The binder covers a largely helical surface of a bacterial DUF2132 domain-containing protein, where tryptophans, valines and a leucine lie beside acidic side chains and a proline-containing loop. All structures and effects given here come from a structure prediction model rather than from measurement, and real binding may differ.

Target sequence: MNEEQTGEEQTSEEQNNDPLHGVTLKNMVTYLVDCYGWDKLGDWTRIRCFMINPTLNSSLKFLRRTPWARAKVEDLYVVTKWNQQHKAKRGGRSRSESSS

Starting minibinder, 83 residues: SGESIRELVRKARRLYRKIKKIIGLSKVHEKMAKFVEDVSKHVPEDNEEAKRVLRHLIRRLRRELREAKKEAGEEGEEEEEEQ

Modelled complex:
């Protein structure tokens, strides 16, 4: 018989630890294209607007109305960002920008 | 009292196995799995940034698993033959 504490919800609002906090879709796509290029991005995500005549504008239009595609971009972004930061942690690393 | 990194890693690995069995793993999944393994090997249990990313990935993998099961059910119409 295992009892959790009371199921009371905390009143601290969404002190959110969202890894996408403050990151726009434009920032995510720009970053990923810089890291991988349109070719790999299209091949990995299977998102057609990355494969056929890719542009930032067309990609943003599609992603804004297509939840499954946006989710793939978000997934790739968070792991790519971590990987870049993790490499930096092994050596010296710069601090996060002032936007934090 | 959130989950530890070890617990989060175990959850993520289990979700990858289930997704792999239904639809296989994409290159994005491979990148996510590499992240999970790097965290498991190199990151202290109390690293909150890693936990944030792991929780995000687990939520996403659960959603993908639901969608994969739904798609397989729609395509997995098979004839039953027992007897």
């Amino acid at each position: 018989m295992n009892e959790e504490q009371t199921g009371e919800e905390q009143t601290s609002e969404e002190q959110n630890n969202d890894p996408l906090h403050g990151v726009t879709l434009k920032n995510m796509v720009t970053y990923l294209v810089d890291c991988y290029g349109w070719d790999k991005l299209g091949d990995w995500t299977r998102i057609r607007c990355f494969m056929i005549n890719p542009t930032l504008n067309s990609s943003l239009k599609f992603l804004r109305r297509t939840p499954w595609a946006r989710a793939k971009v978000e997934d790739l972004y968070v792991v790519t960002k971590w990987n870049q930061q993790h490499k930096a942690k092994r050596g010296g690393r710069s601090r996060s920008e002032s936007s934090s | 009292s959130g989950e530890s990194i070890r617990e989060l890693v175990r959850k993520a690995r289990r979700l990858y196995r289930k997704i792999k069995k239904i639809i296989g793993l994409s290159k994005v999944h491979e990148k996510m799995a590499k992240f999970v393994e790097d965290v498991s090997k190199h990151v202290p249990e109390d690293n909150e940034e890693a936990k944030r990313v792991l929780r995000h990935l687990i939520r996403r993998l659960r959603r993908e698993l639901r969608e994969a099961k739904k798609e397989a059910g729609e395509e997995g119409e098979e004839e039953e033959e027992e007897q």

From the binder's second helix, Lys27, Val28 and Lys31 meet target Trp44, while Met32 and Phe35 reach target Val79. Binder Phe35, Val39, Val43, Glu49 and Ala50 gather around target Trp82. On the binder's third helix, His56 forms a hydrogen bond and Arg60 a salt bridge with target Asp75. Each variant is built on and compared with the reference, the best design so far, and its substitutions are kept only if it ranks higher.

The variant combining V39I, E49K and R52S ranks far lower than the starting design. In the reference, binder Val39 and Glu49 lie against target Trp82, and binder Arg52 against the target loop at Asn17 and Pro19. The variant cannot be placed reliably on the target, so the branching change, the charge reversal and the shortened side chain cannot be weighed separately.

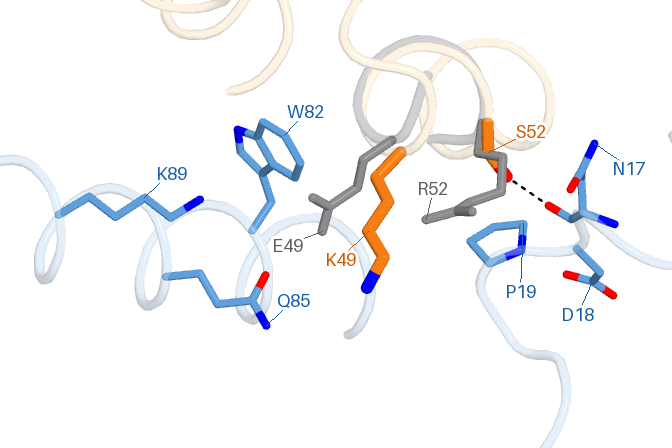
R52S and E49K near target Asn17, Pro19 and Trp82, with old side chains gray, new ones orange and target residues blue. In every panel, a dashed line is a polar contact in that particular model; a bond that most other predictions lack is treated as absent in the text.

With F35I, A50V and R52L, predicted binding is greatly reduced. The binder shifts: Ile35 keeps target Val79 but exchanges Trp82 for Asn83, Val50 stays on target Trp82, and Leu52 retains target Asn17 without Pro19. Binder Val39 and His42 reach target His86 and Arg90, respectively, while binder Val43 and Leu57 leave target Trp82 and Val79. No single substitution can be blamed.

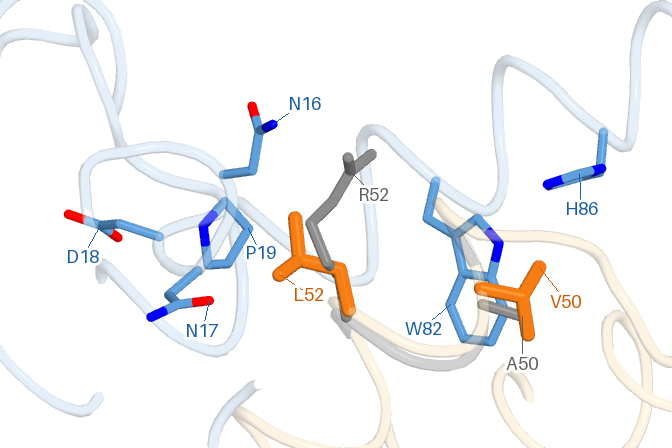
R52L and A50V, with target Asn17, Pro19, Trp82 and His86.

M32Y, in the second helix, is predicted to be harmful. Tyrosine touches target Asp75 and Val79 as methionine does, but binder Leu57 loses its contact with Val79. The rigid ring may fit less easily between the helices than a flexible chain.

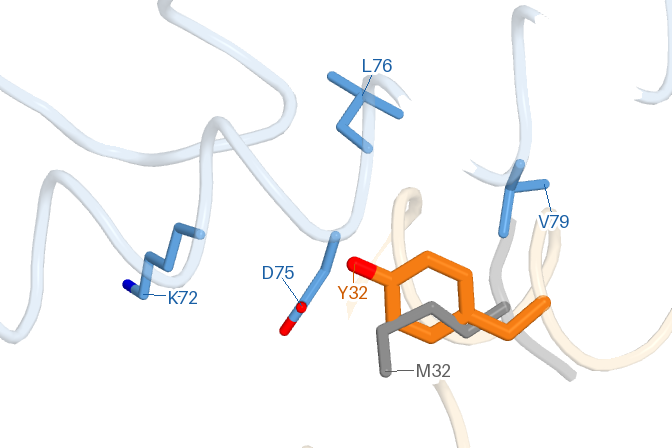
M32Y beside target Asp75, Leu76 and Val79.

Together, H42F, E49N and R60E make the design much less likely to bind, by the model. No dependable complex emerges. In the reference, binder His42 has no stable partner, Glu49 touches target Trp82, and Arg60 pairs with target Asp75. Glutamate at position 60 would replace that attraction with repulsion, a plausible cause that this variant does not isolate.

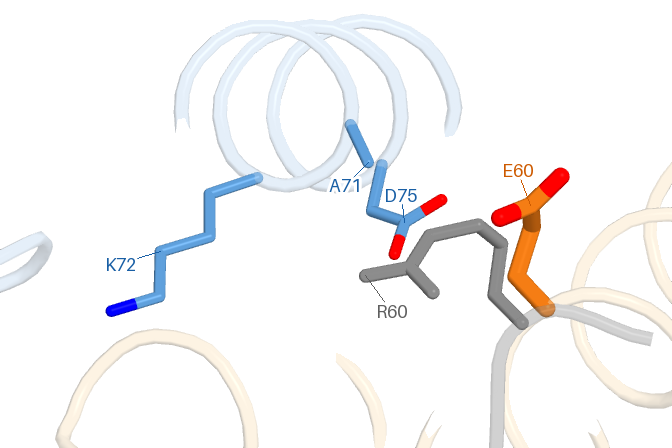
R60E, with target Ala71, Lys72 and Asp75.

The H56W variant ranks higher and becomes the reference. Histidine at this third-helix position rests on target Pro19 and Val78 and hydrogen-bonds to Asp75. Tryptophan gives up the bond but lies against Pro19, Leu20, Asp75 and Val78, suggesting that its larger ring better fills the space between the target's loop and helix. Binder Arg60 also gains a salt bridge to target Glu74 and a hydrogen bond to the backbone of target Ala71, although binder Val53 draws away from target Val78.

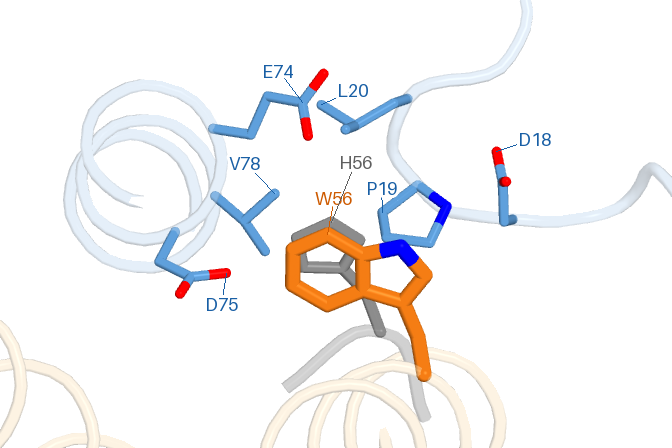
H56W among target Pro19, Leu20, Asp75 and Val78.

K27M, R52Q and W56F leave predicted binding essentially unchanged, so they are not kept. Binder Met27 meets target Trp44 as lysine does, and Gln52 adds target Pro19 to the existing Asn17 contact. Binder Phe56 holds target Pro19, Leu20 and Val78 but not Asp75, while binder Val53 returns to Val78. A smaller nonpolar ring appears adequate, at least in this combination.

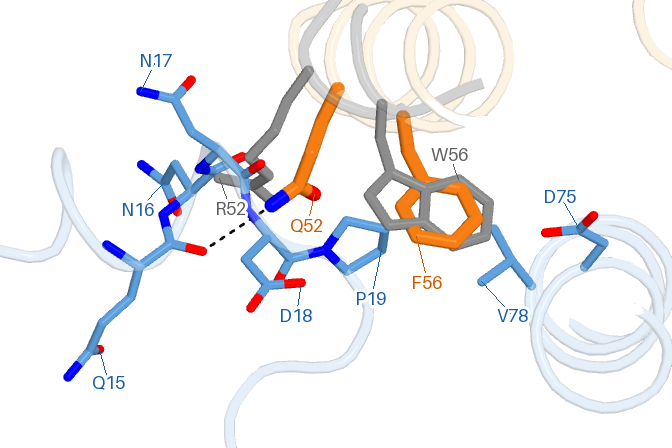
W56F and R52Q, with target Asn17, Pro19, Asp75 and Val78.

The substitution K31P is predicted to be very harmful. Proline retains lysine's contacts with target Trp44 and Leu76, though binder Arg60 loses its hydrogen bond to target Ala71. The likelier cost lies in the binder's second helix, since proline lacks the amide hydrogen that helical hydrogen bonding requires.

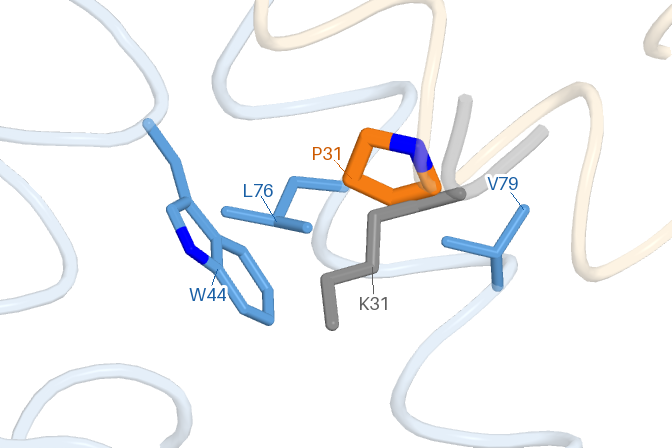
K31P facing target Trp44, Leu76 and Val79.

At the same position, K31Q is predicted to be harmless but brings no gain, and the reference keeps lysine. Glutamine also rests on target Trp44 and Leu76. A positive charge therefore seems dispensable here, provided the residue suits a helix.

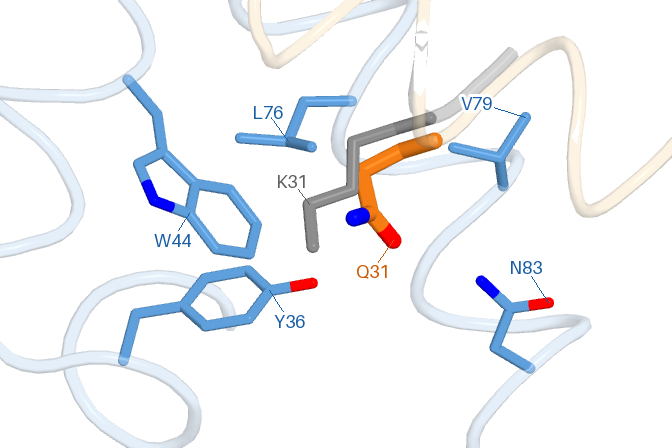
K31Q, with target Tyr36, Trp44 and Leu76.

A variant carrying A50Q, V53W and R60Y ranks far lower. In the reference, binder Ala50 only grazes target Trp82, and Val53 only grazes target Pro19 and Val78. Larger residues might crowd these sites, and tyrosine cannot reproduce the salt bridges from binder Arg60 to target Glu74 and Asp75. Both explanations are tentative, because the variant has no trustworthy placement.

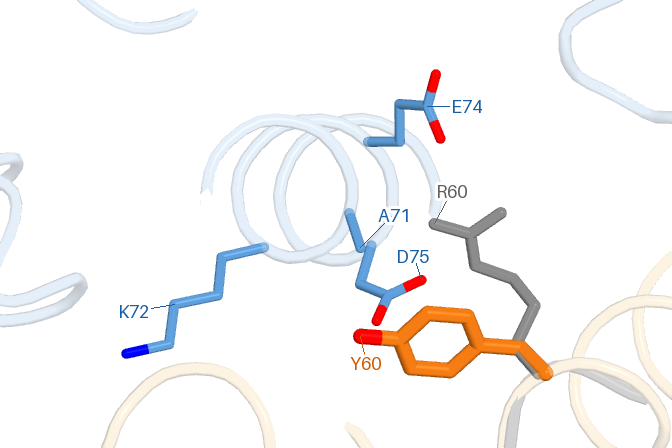
R60Y near target Ala71, Glu74 and Asp75, with the variant laid onto the earlier design's pose.

Predicted binding is reduced by the combination of I5V, I23V and W56H. Neither first-helix position contacts the target consistently, before or after. Binder His56 recovers its hydrogen bond to target Asp75 and touches Pro19, Leu20 and Val78; binder Val53 regains Val78, while Arg60 loses its bond to target Ala71. The result agrees with the earlier preference for tryptophan, although the valines may also affect the binder's fold.

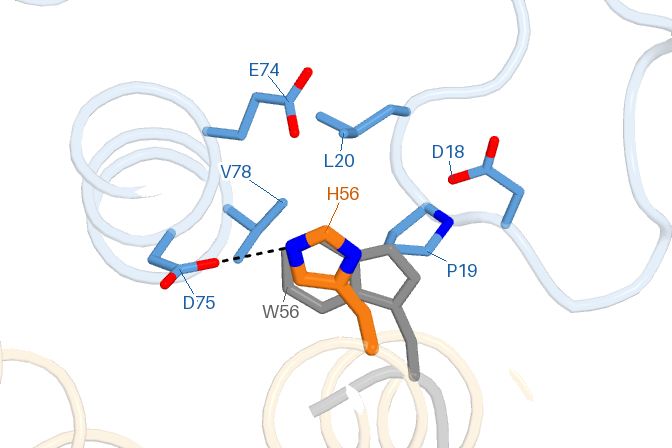
W56H among target Pro19, Leu20, Asp75 and Val78.

E49L, in the third helix, leaves the design less likely to bind, by the model. Leucine lies against target Trp82 just as glutamate does, so the contacts do not explain the decline. Proximity to an aromatic ring evidently does not guarantee that a hydrophobic replacement will help.

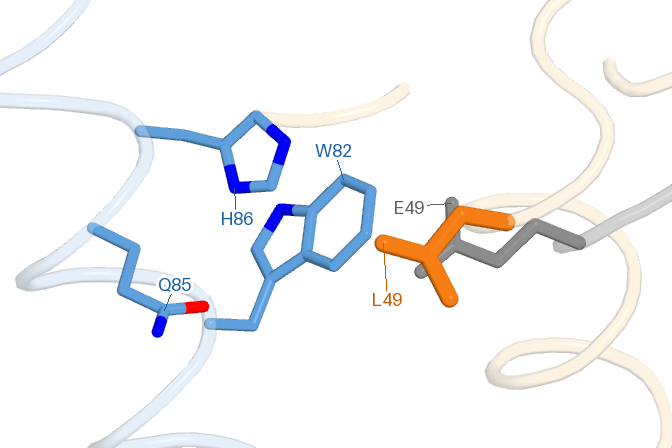
E49L beside target Trp82, Gln85 and His86.

W56I sharply reduces predicted binding. The tryptophan it replaces spans target Pro19, Leu20, Asp75 and Val78, whereas the isoleucine variant settles into no convincing arrangement. A short, branched side chain probably cannot cover the surface reached by the flat rings of tryptophan, phenylalanine or histidine.

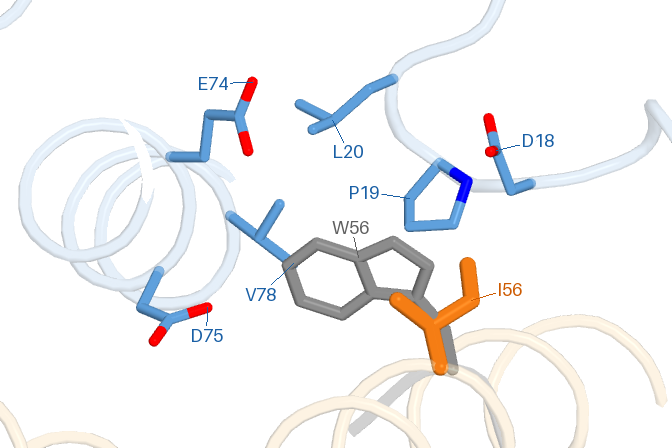
W56I near target Pro19, Leu20 and Val78, with the variant superposed on the earlier design's pose.

Introducing K27W, K31W and R60P is predicted to be severely harmful. The replaced lysines both touch target Trp44, but the model cannot position the variant with confidence, so the partners of the new rings are unknown. Proline removes the charge that pairs with target Glu74 and Asp75 and may distort the third helix, though the added bulk could also contribute.

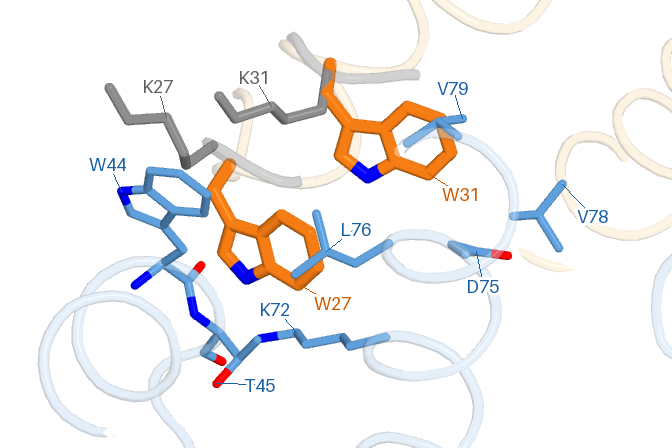
K31W and K27W near target Trp44, Thr45 and Leu76, with the variant laid onto the earlier design's pose.

The A50I variant ranks lower than the reference. Isoleucine makes fuller contact with target Trp82 than alanine does, but binder Val39 loses its own contact with that ring. Extra bulk at position 50 thus appears to come at a neighbor's expense.

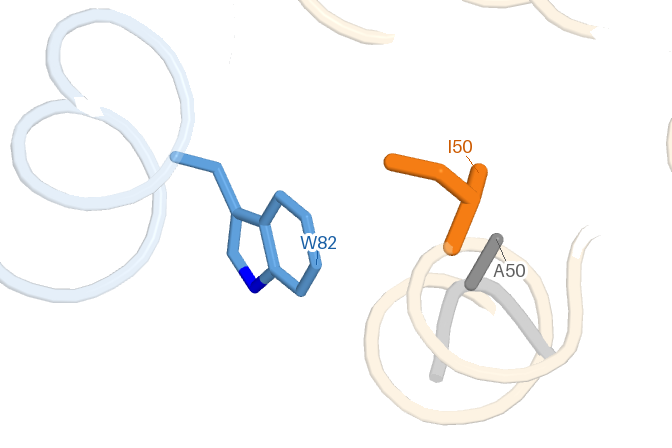
A50I next to target Trp82.

With V28A, in the second helix, predicted binding is reduced. Valine touches target Thr45 in the reference, whereas alanine touches Trp44. Losing two methyl groups plausibly leaves this end of the interface less well filled.

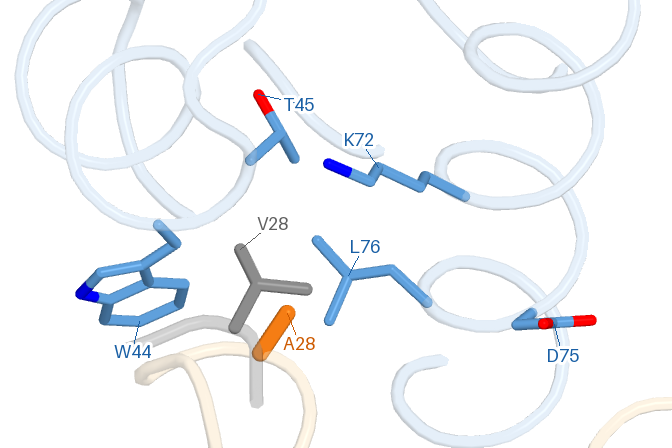
V28A, with target Trp44, Thr45 and Leu76.

F35M ranks about level with the reference and is not carried forward. Methionine preserves phenylalanine's contacts with target Val79 and Trp82, which suggests that nonpolar bulk can serve at this second-helix position without an aromatic ring.

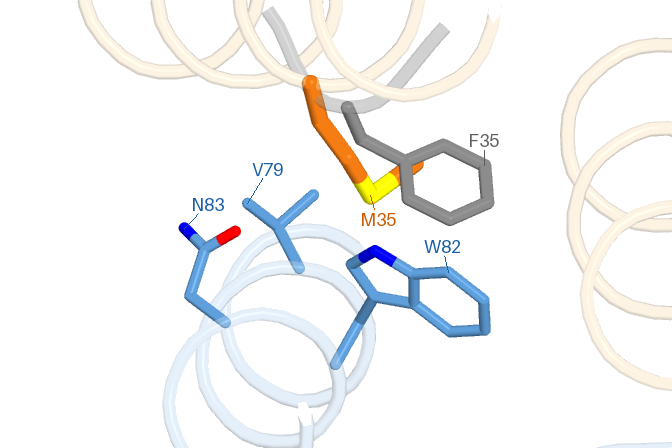
F35M facing target Val79, Trp82 and Asn83.

Taken together, K31M, M32N and V43M are predicted to be harmless, with no advantage that would change the reference. Binder Met31 keeps target Trp44 and Leu76, and Asn32 touches target Val79 where methionine touches Asp75. In the binder's loop, Met43 adds target His86 to the Trp82 contact. Each change may be neutral, or their effects may cancel.

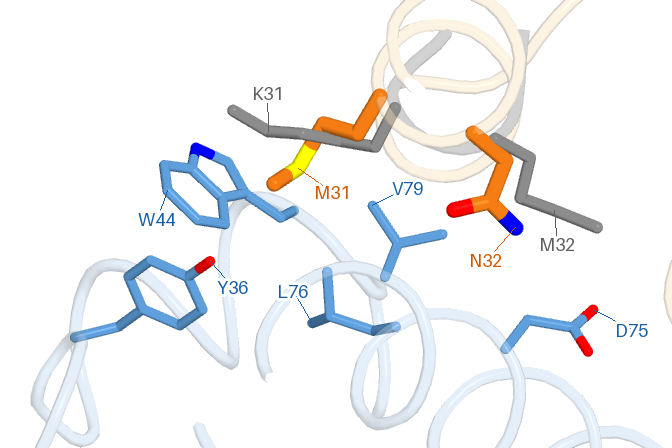
K31M and M32N, with target Trp44, Asp75, Leu76 and Val79.

The variant with K31R, F35I and K41R is more likely to bind, by the model, and all three substitutions are kept. Binder Arg31 holds target Trp44 but not Leu76, Ile35 keeps target Val79 while exchanging Trp82 for Asn83, and position 41 still has no stable partner. The binder shifts, so that its Lys27 forms a salt bridge with target Asp43 and its Val28 makes a backbone-to-backbone hydrogen bond with target Trp44. Meanwhile, binder Glu49 leaves target Trp82, and Arg60 loses its bond to target Ala71. The new polar interactions may outweigh these losses, but no substitution is isolated, and F35I also occurs in an earlier variant that ranks far lower.

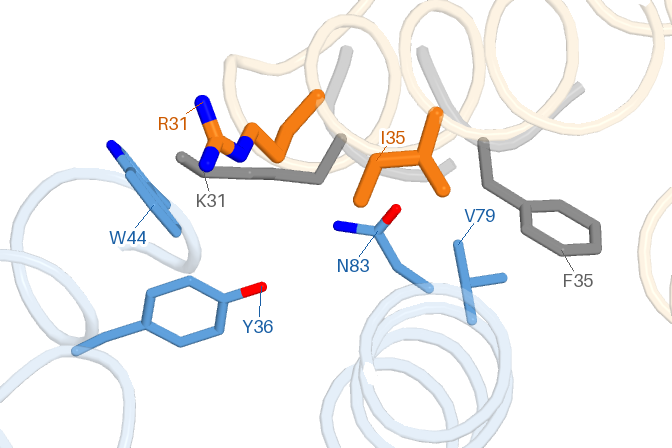
F35I and K31R near target Trp44, Val79 and Asn83, with the old binder laid onto the new pose.

This design, carrying K31R, F35I, K41R and H56W, is the best overall. It ranks far higher than the starting design, and its interface is predicted with confidence.

Final sequence: SGESIRELVRKARRLYRKIKKIIGLSKVHERMAKIVEDVSRHVPEDNEEAKRVLRWLIRRLRRELREAKKEAGEEGEEEEEEQ

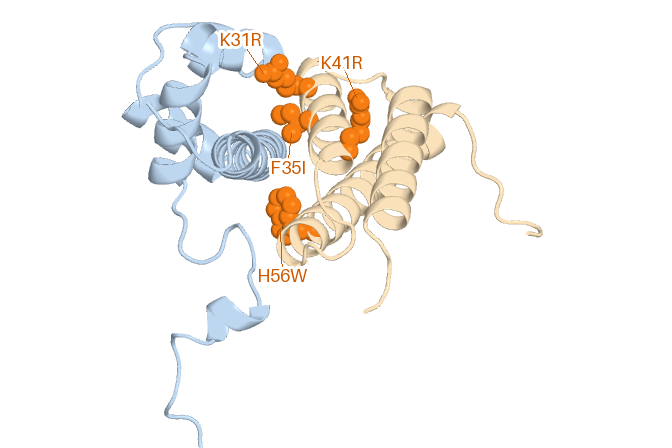
The whole final complex, with the target pale blue, the binder pale orange and the side chains that differ from the start as orange spheres.

The predictions favor a binder that covers the target's nonpolar residues with two helices and places complementary charges around them. The clearest preference is for an aromatic ring at binder position 56, against target Pro19, Leu20 and Val78: tryptophan outranks histidine, phenylalanine is tolerated in combination, and isoleucine fares far worse. Binder Arg60 pairs with target Glu74 and Asp75, and every variant replacing it ranks far lower, though always with other substitutions present. At the edges of the final interface, binder Lys27 pairs with target Asp43 and binder Glu49 with target Lys89.

Between these charges, the model favors medium-sized nonpolar side chains at binder positions 28, 32, 35 and 39, across target Trp44, Leu76, Val79 and Trp82, with a small alanine at binder position 50 beside Trp82. Binder position 31 accepts long, flexible side chains, charged or not, against target Trp44. The predictions argue against proline within the contacting helices, tyrosine at position 32, isoleucine at position 50, leucine at position 49 and trimming binder Val28 to alanine.